A minibinder against transcription-repair coupling factor

The starting design is a helical protein of 76 residues that sits against a mostly helical patch of transcription-repair coupling factor from Chitinophagaceae. All structures and outcomes here are computed, with effects on binding inferred from predicted complexes rather than measured.

Target sequence: MELKNSFVHHVYFWLKNPESKEDLQKLVEGLQVLSVVKEIKAFHIGKPAPTNREVIDSSYAVSWLNVFETEEDERIYQSHPLHLKFIADYSMLWQKVIVYDSLQF

Starting binder sequence: GNLSEDELEEIAAEVVLEVAKEEGYSEDEARKIAALFFIYRKEKGLDLEEALERVENLDIEEDTEEAEEFLKKHSV

This is the structural model for those sequences.
């Protein structure tokens, strides 16, 4: 079934301390709190799957997938108090992020 | 107390946004002001009262540059 009228916001996080299970758990817990933002229509918090092909980049720690109805809803998410608090409380955990924003064709 | 530090911080951030709107700041400006509140809390180590007082006395043009960098760097 196709997602219709959607803006997909997909974030990959790399931890400063990739071997720290504590830091990983903290980031996941922070995302679980962040996931209650009402503009998020659907989300997925994931880890690298156990797949191994040349085209797979499994070097990230956490995948944060969000579906918004509109680009405006994603802007509301970016300025939401819970999002600002998430950045403040957890941004010292990651070394790198990559964001893919996409619209439905 | 009756509320956790996290709960008090969330309430404080909502108040910052509402007061900024009442004072006539745009939504973008209010967002930057709320970001500065969190920067003061986490990066400057201010307690809730100190952070709120600093937000009330901020110079929008000077201080919002720091918020703008913070928000751009962490737009997750």
């Amino acid at each position: 079934m196709e997602l219709k009228n959607s803006f997909v916001h997909h974030v990959y996080f790399w931890l400063k301390n990739p071997e720290s299970k504590e830091d990983l758990q903290k980031l996941v817990e922070g995302l679980q709190v962040l996931s209650v933002v009402k503009e998020i229509k659907a989300f997925h918090i994931g880890k690298p799957a156990p797949t191994n092909r040349e085209v797979i980049d499994s070097s990230y720690a956490v995948s944060w997938l969000n579906v918004f109805e509109t680009e405006e809803d994603e802007r509301i998410y970016q300025s939401h108090p819970l999002h600002l608090k998430f950045i403040a409380d957890y941004s010292m955990l990651w070394q790198k992020v990559i964001v893919y924003d996409s619209l439905q064709f | 107390g009756n509320l956790s530090e996290d709960e008090l911080e969330e309430i404080a951030a909502e108040v910052v946004l509402e007061v900024a709107k009442e004072e006539g700041y745009s939504e973008d400006e209010a967002r930057k002001i709320a970001a500065l509140f969190f920067i003061y809390r986490k990066e400057k180590g201010l307690d809730l009262e100190e952070a709120l007082e600093r937000v009330e006395n901020l110079d929008i043009e000077e201080d919002t540059e720091e918020a703008e960098e913070f928000l751009k760097k962490h737009s997750v």

On the binder's first helix, Asp6 and Glu9 form salt bridges with the target's Lys85, while Glu10 and Leu17 rest against the target's Leu82 and Pro81. On the second, Arg31 meets the target's Ser79, and Phe38 covers the target's Leu84, Lys85 and Ala88. On the fourth, Phe70 and His74 lie along the target's Ile87, with His74 also reaching its Ser91 and Trp94. The binder's last residue, Val76, nestles among the target's Val11, Phe13, Phe86, Trp94 and Val97, and its backbone hydrogen-bonds to the target's His9 and Tyr77.

Every replacement is in the binder. Each mutant is made from, and compared with, the best design so far, called the incumbent.

1. Is the mutant with phenylalanine in place of Leu17 and serine in place of His74 predicted to retain less affinity than the incumbent? No, it retains about the same, and the starting design stays. Phe17 leans on the target's Ser79 instead of Pro81. The short Ser74 keeps the target's Ile87 but loses Ser91 and Trp94. New contacts from the binder's Lys73 to the target's Ser91, and from the backbone of the binder's Ser75 to the target's Gln78, may compensate.

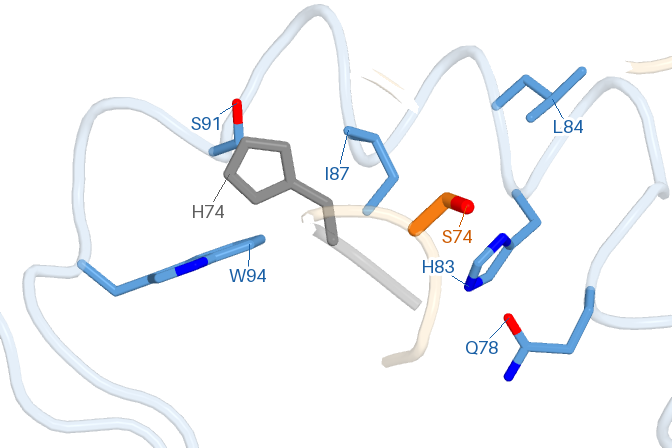
Serine in place of His74 near the target's Ile87, Ser91 and Trp94, with the old side chain gray, the new one orange and target residues blue. These views use one predicted model apiece and draw its polar contacts as dashes; some don't hold up in repeat predictions, and the text doesn't count them.

2. True or false: would leucine in place of Lys42 and aspartate in place of His74 favor binding in the model? False; they disfavor it. Lys42 only grazes the target's Ala88 and Asp89 in the incumbent, and the mutant cannot be placed reliably. A carboxylate may suit the target's greasy Ile87 and Trp94 poorly, but either replacement could be responsible.

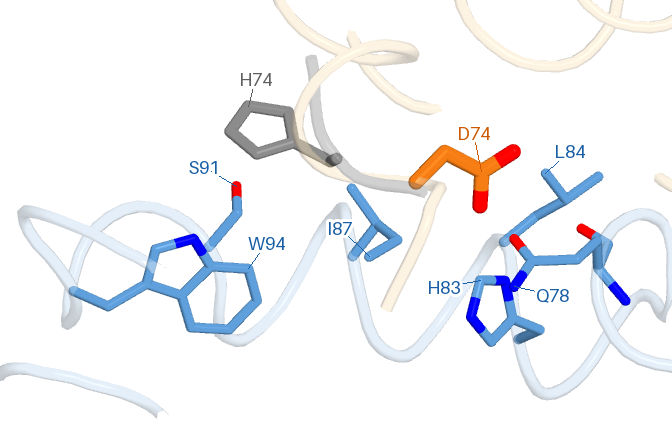
Aspartate in place of His74, with the target's Ile87, Ser91 and Trp94.

3. Assume methionine in place of Lys42 and glutamate in place of Val76. Is binding predicted to drop? Yes, it drops, and the mutant's position on the target is uncertain. Valine suits the target's hydrophobic pocket around Phe13 and Trp94, where burying a charge would probably be costly. Met42 may also contribute.

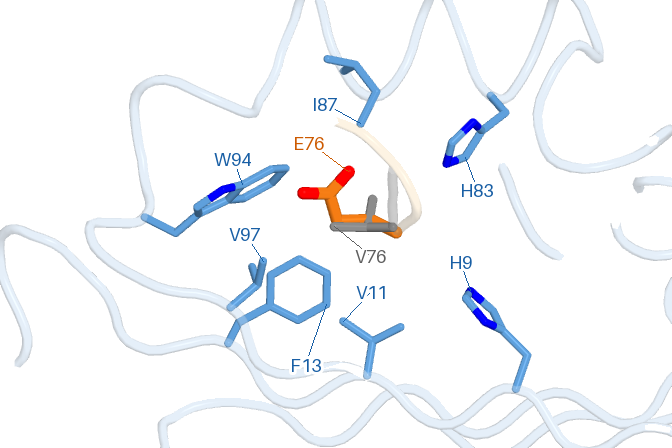
Glutamate in place of Val76, among the target's Val11, Phe13, Trp94 and Val97.

4. With alanine in place of Glu14 and histidine in place of Glu43, is predicted binding better, worse or tied? Far better, and this mutant becomes the incumbent. Glu43 has no lasting contact, whereas His43 hydrogen-bonds to the backbone of the target's Ala88. Position 14 skims the target's Pro81 before and after, and the binder's His74 loses the target's Ile87. The new bond and the reduced negative charge are both plausible causes, and the two replacements cannot be separated.

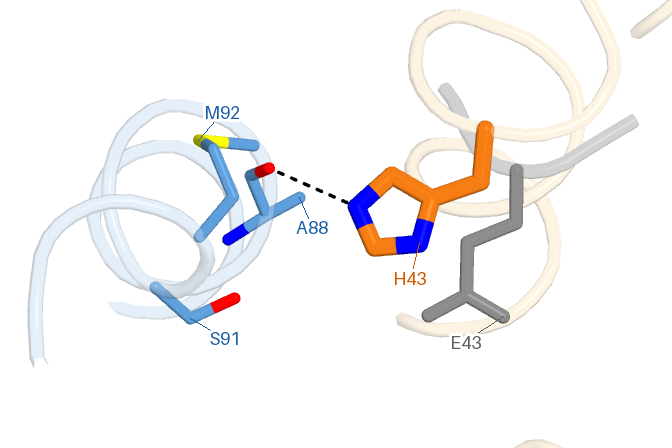
Histidine in place of Glu43, beside the target's Ala88, Ser91 and Met92.

5. Are alanine in place of Lys42 and alanine in place of Thr64 a predicted upgrade? No, they are a large downgrade. Lys42 lies against the target's Ala88 and Asp89, and Ala42 keeps only Ala88. Position 64 has no persistent target contact either way, and the binder's His74 regains the target's Ile87. These small shifts do not explain the loss.

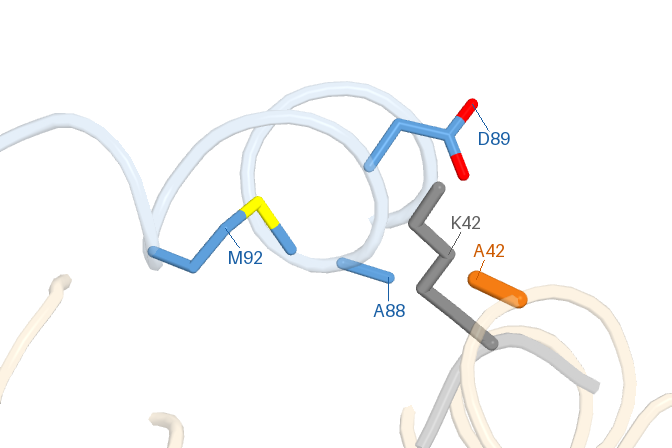
Alanine in place of Lys42, with the target's Ala88, Asp89 and Met92.

6. Is the mutant with only alanine in place of Lys42 predicted to retain less affinity? No, it holds more and takes over as incumbent. Again Ala42 gives up the target's Asp89 and keeps Ala88, where a methyl group may fit more easily than a long, flexible chain. This points to Ala64 as the liability in the previous mutant, perhaps through an effect on the binder's own fold.

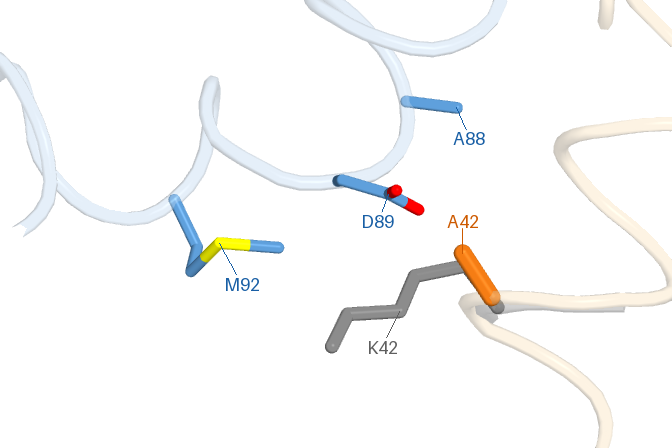
Alanine in place of Lys42 alone, facing the target's Ala88 and Asp89.

7. True or false: would serine in place of Glu9 and valine in place of Glu10 favor binding in the model? True, and both are carried forward. Ser9 gives up the salt bridge with the target's Lys85, but also removes a negative charge near its Asp89. Val10 keeps the target's Leu82 and adds Lys85. Nonpolar packing and relief of repulsion may together outweigh the lost bridge.

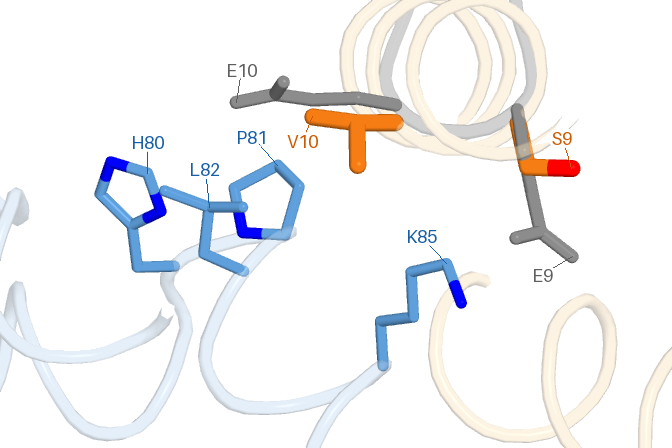
Serine in place of Glu9 and valine in place of Glu10, near the target's Leu82 and Lys85.

8. Assume glutamine in place of Leu17 and threonine in place of Ala35. Is binding predicted to drop? Yes, sharply, and no dependable complex emerges. Glutamine puts a polar amide where leucine covers the target's Pro81. Threonine adds a branch where alanine just reaches the target's Leu84. Either could upset the fit.

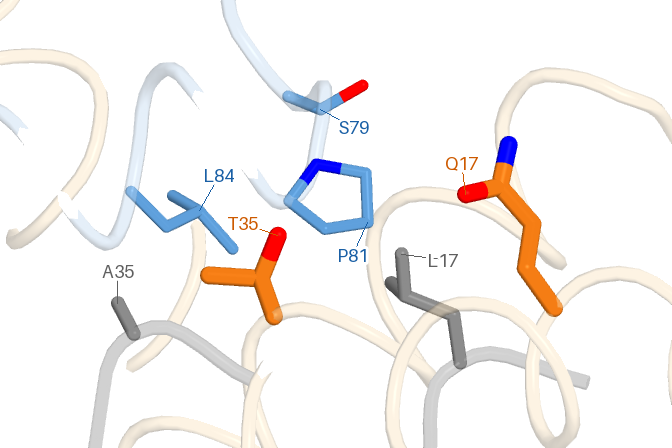
Glutamine in place of Leu17 and threonine in place of Ala35, with the target's Ser79, Pro81 and Leu84.

9. With tyrosine in place of Ala34 and proline in place of Phe38, is predicted binding better, worse or tied? Far worse, with no trustworthy placement. Proline removes the ring that covers the target's Pro81, Leu84 and Lys85, and it tends to break helices. Tyrosine may also be too bulky where Ala34 brushes the target's Leu84.

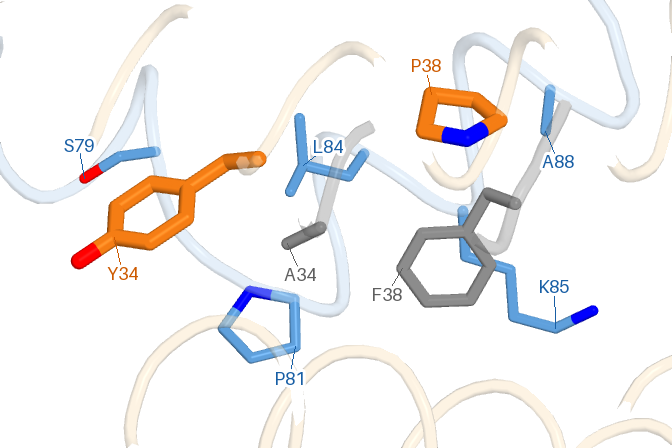
Tyrosine in place of Ala34 and proline in place of Phe38, with the target's Pro81, Leu84 and Lys85.

10. Are proline in place of Ala42 and valine in place of Lys73 a predicted upgrade? No, they are a steep downgrade, and the binding mode is left unresolved. Ala42 sits against the target's Ala88, while Lys73 only skims the target's Val97. Proline could distort the binder's second helix, though valine, itself a poor helix former, may share the blame.

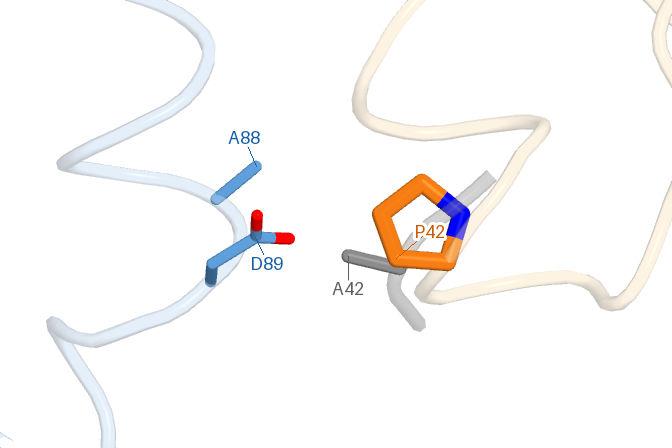
Proline in place of Ala42, next to the target's Ala88 and Asp89.

11. Is the mutant with tyrosine in place of Phe38 and methionine in place of Ala42 predicted to retain less affinity? Yes, far less, and the model cannot settle on a placement. Tyrosine adds a hydroxyl to the ring lying over the target's Pro81, Leu84 and Lys85, and methionine adds bulk facing its Ala88. Crowding at either spot is plausible.

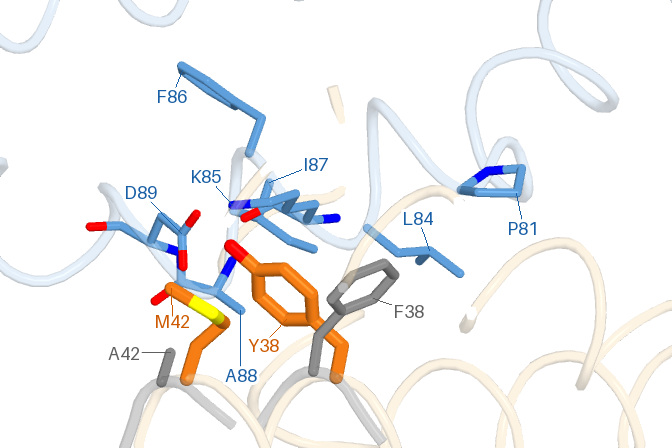
Tyrosine in place of Phe38 and methionine in place of Ala42, laid onto the incumbent's pose near the target's Leu84, Lys85 and Ala88.

12. True or false: would threonine in place of Ala35, by itself, favor binding in the model? False; it strongly disfavors binding and leaves the complex ill defined. Although Ala35 makes only glancing contact with the target's Leu84, there seems to be little room for a branched side chain in this incumbent. Thr35 could therefore account for the loss in mutant 8, leaving the effect of Gln17 unknown.

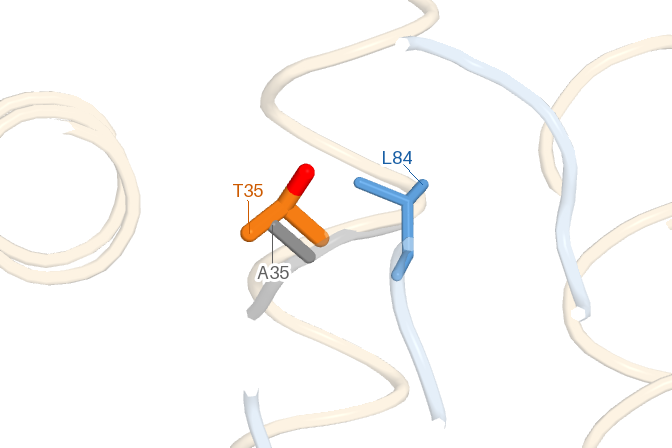
Threonine in place of Ala35, laid onto the incumbent's pose beside the target's Leu84.

13. Assume leucine in place of Ala34 and tyrosine in place of Phe70. Is binding predicted to drop? Yes, a long way. Leu34 presses against the target's Pro81 and Leu84. Phe70 lies against the target's Ile87, Ala88 and Ser91, and Tyr70 hydrogen-bonds to Ser91 and the backbone of the other two. Elsewhere, the binder's Leu17 leaves the target's Pro81, and the binder's Glu27 loses its salt bridge with the target's Arg75. The local gains may come at the cost of the overall fit.

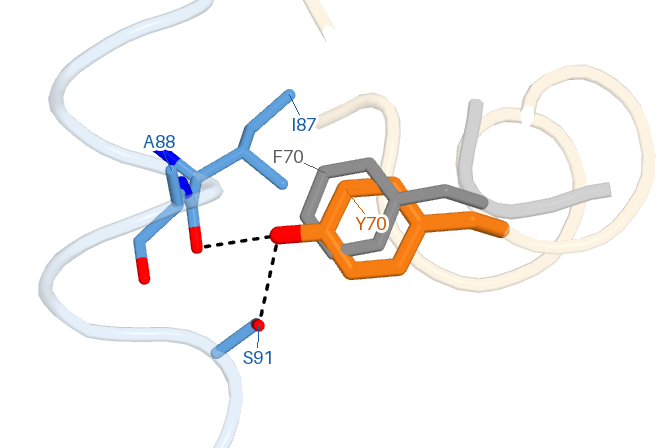
Tyrosine in place of Phe70, with the target's Ile87, Ala88 and Ser91.

14. With valine in place of Glu27 and histidine in place of Phe38, is predicted binding better, worse or tied? Far worse, and the mutant has no reliable docked position. Valine cannot form the salt bridge with the target's Arg75, and histidine brings a polar ring to its largely nonpolar Pro81 and Leu84 surface. Their separate effects are unknown.

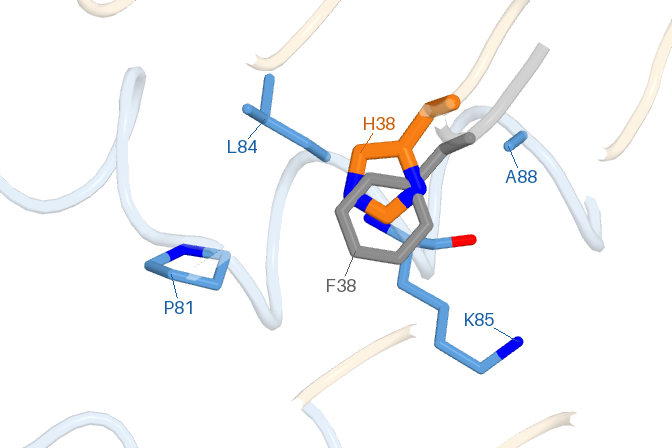
Histidine in place of Phe38, over the target's Pro81, Leu84 and Lys85.

15. Are threonine in place of Ala35 and valine in place of Phe38 a predicted upgrade? No, they are a sideways move, and the incumbent stays. Thr35 grazes the target's Leu84, as alanine does. Val38 keeps the target's Leu84 and Lys85 and trades Pro81 for Ala88, while the binder's Glu27 loses its salt bridge. Since Thr35 alone is so damaging in the model, the smaller Val38 apparently makes room for it.

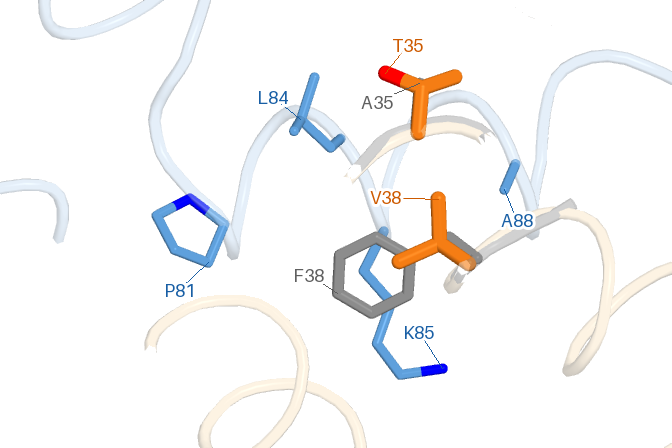
Threonine in place of Ala35 and valine in place of Phe38, with the target's Pro81, Leu84, Lys85 and Ala88.

16. Is the mutant with glycine in place of Ala13 and proline in place of Glu65 predicted to retain less affinity? No, it holds more and becomes the incumbent. Position 13 still just brushes the target's Pro81, but the binder's neighboring Ala14 now settles against it, and the binder's Asp6 comes near the like-charged Asp89 of the target. Glycine may let the helix approach more closely. Position 65 has no regular target contact, though proline could help by stiffening the binder.

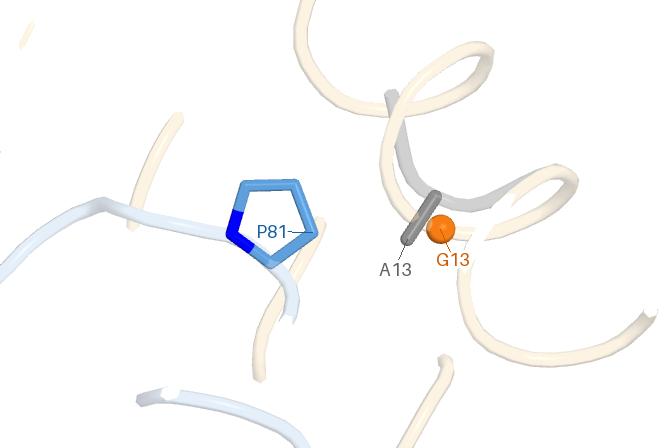
Glycine in place of Ala13, opposite the target's Pro81.

17. True or false: would leucine in place of Gly13 favor binding in the model? False; it greatly disfavors binding. Leu13 contacts the target's Pro81 and Leu84, and the binder's Phe38, His74 and Ser75 gain contacts too. However, the binder's Val10 loses the target's Leu82 and Lys85, and its Ala14 loses Pro81. The large side chain appears to wedge the first helix away.

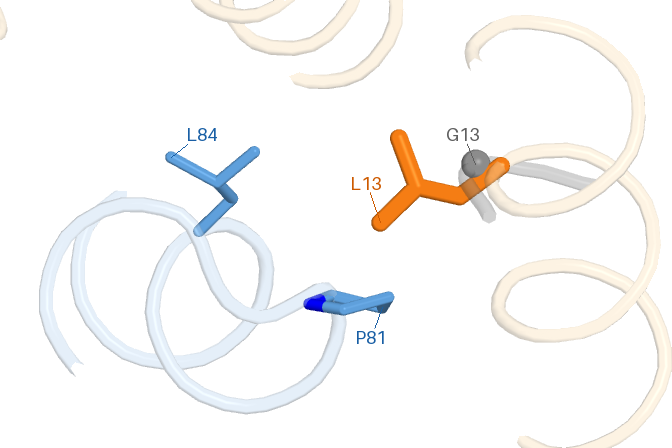
Leucine in place of Gly13, with the target's Pro81 and Leu84.

The best design overall is mutant 16, predicted to bind far better than the start in a confidently modelled complex. It carries Ser9, Val10, Gly13, Ala14, Ala42, His43 and Pro65.

Final binder sequence: GNLSEDELSVIAGAVVLEVAKEEGYSEDEARKIAALFFIYRAHKGLDLEEALERVENLDIEEDTPEAEEFLKKHSV

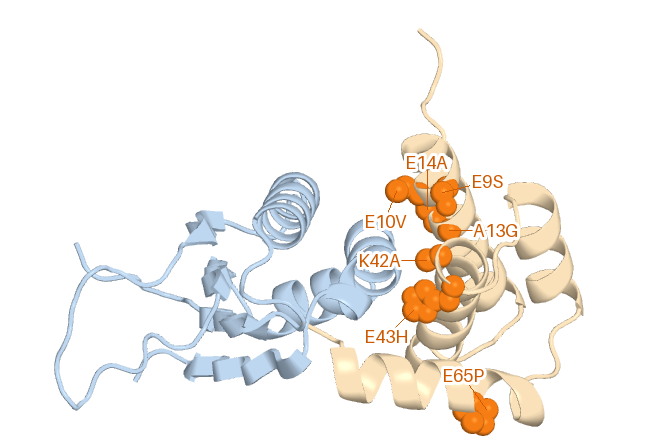
The whole final complex, with the target pale blue, the binder pale orange and side chains that differ from the start as orange spheres.

For this target, the predictions favor close, mostly nonpolar packing along its helix from Pro81 to Ala88. Binder positions 10, 17 and 38 supply hydrophobic cover, while small residues at 13, 14, 34, 35 and 42 seem to let the helices meet. Phe70 and His74 continue the interface toward the target's Trp94, and Val76 fills the adjoining hydrophobic pocket. The favored design also has polar links: binder Asp6 to target Lys85, binder Glu27 to target Arg75, binder Arg31 to target Gln78, and binder His43 to the backbone of target Ala88.

The clearest things to avoid are bulk at binder position 13, threonine at 35 while Phe38 remains, and alanine in place of Thr64. Paired replacements also argue, less firmly, against acids at 74 and 76, polar rings at 38, large residues at 34 and 42, and proline in the second helix. Added contacts do not ensure better predicted binding when they displace the rest of the interface.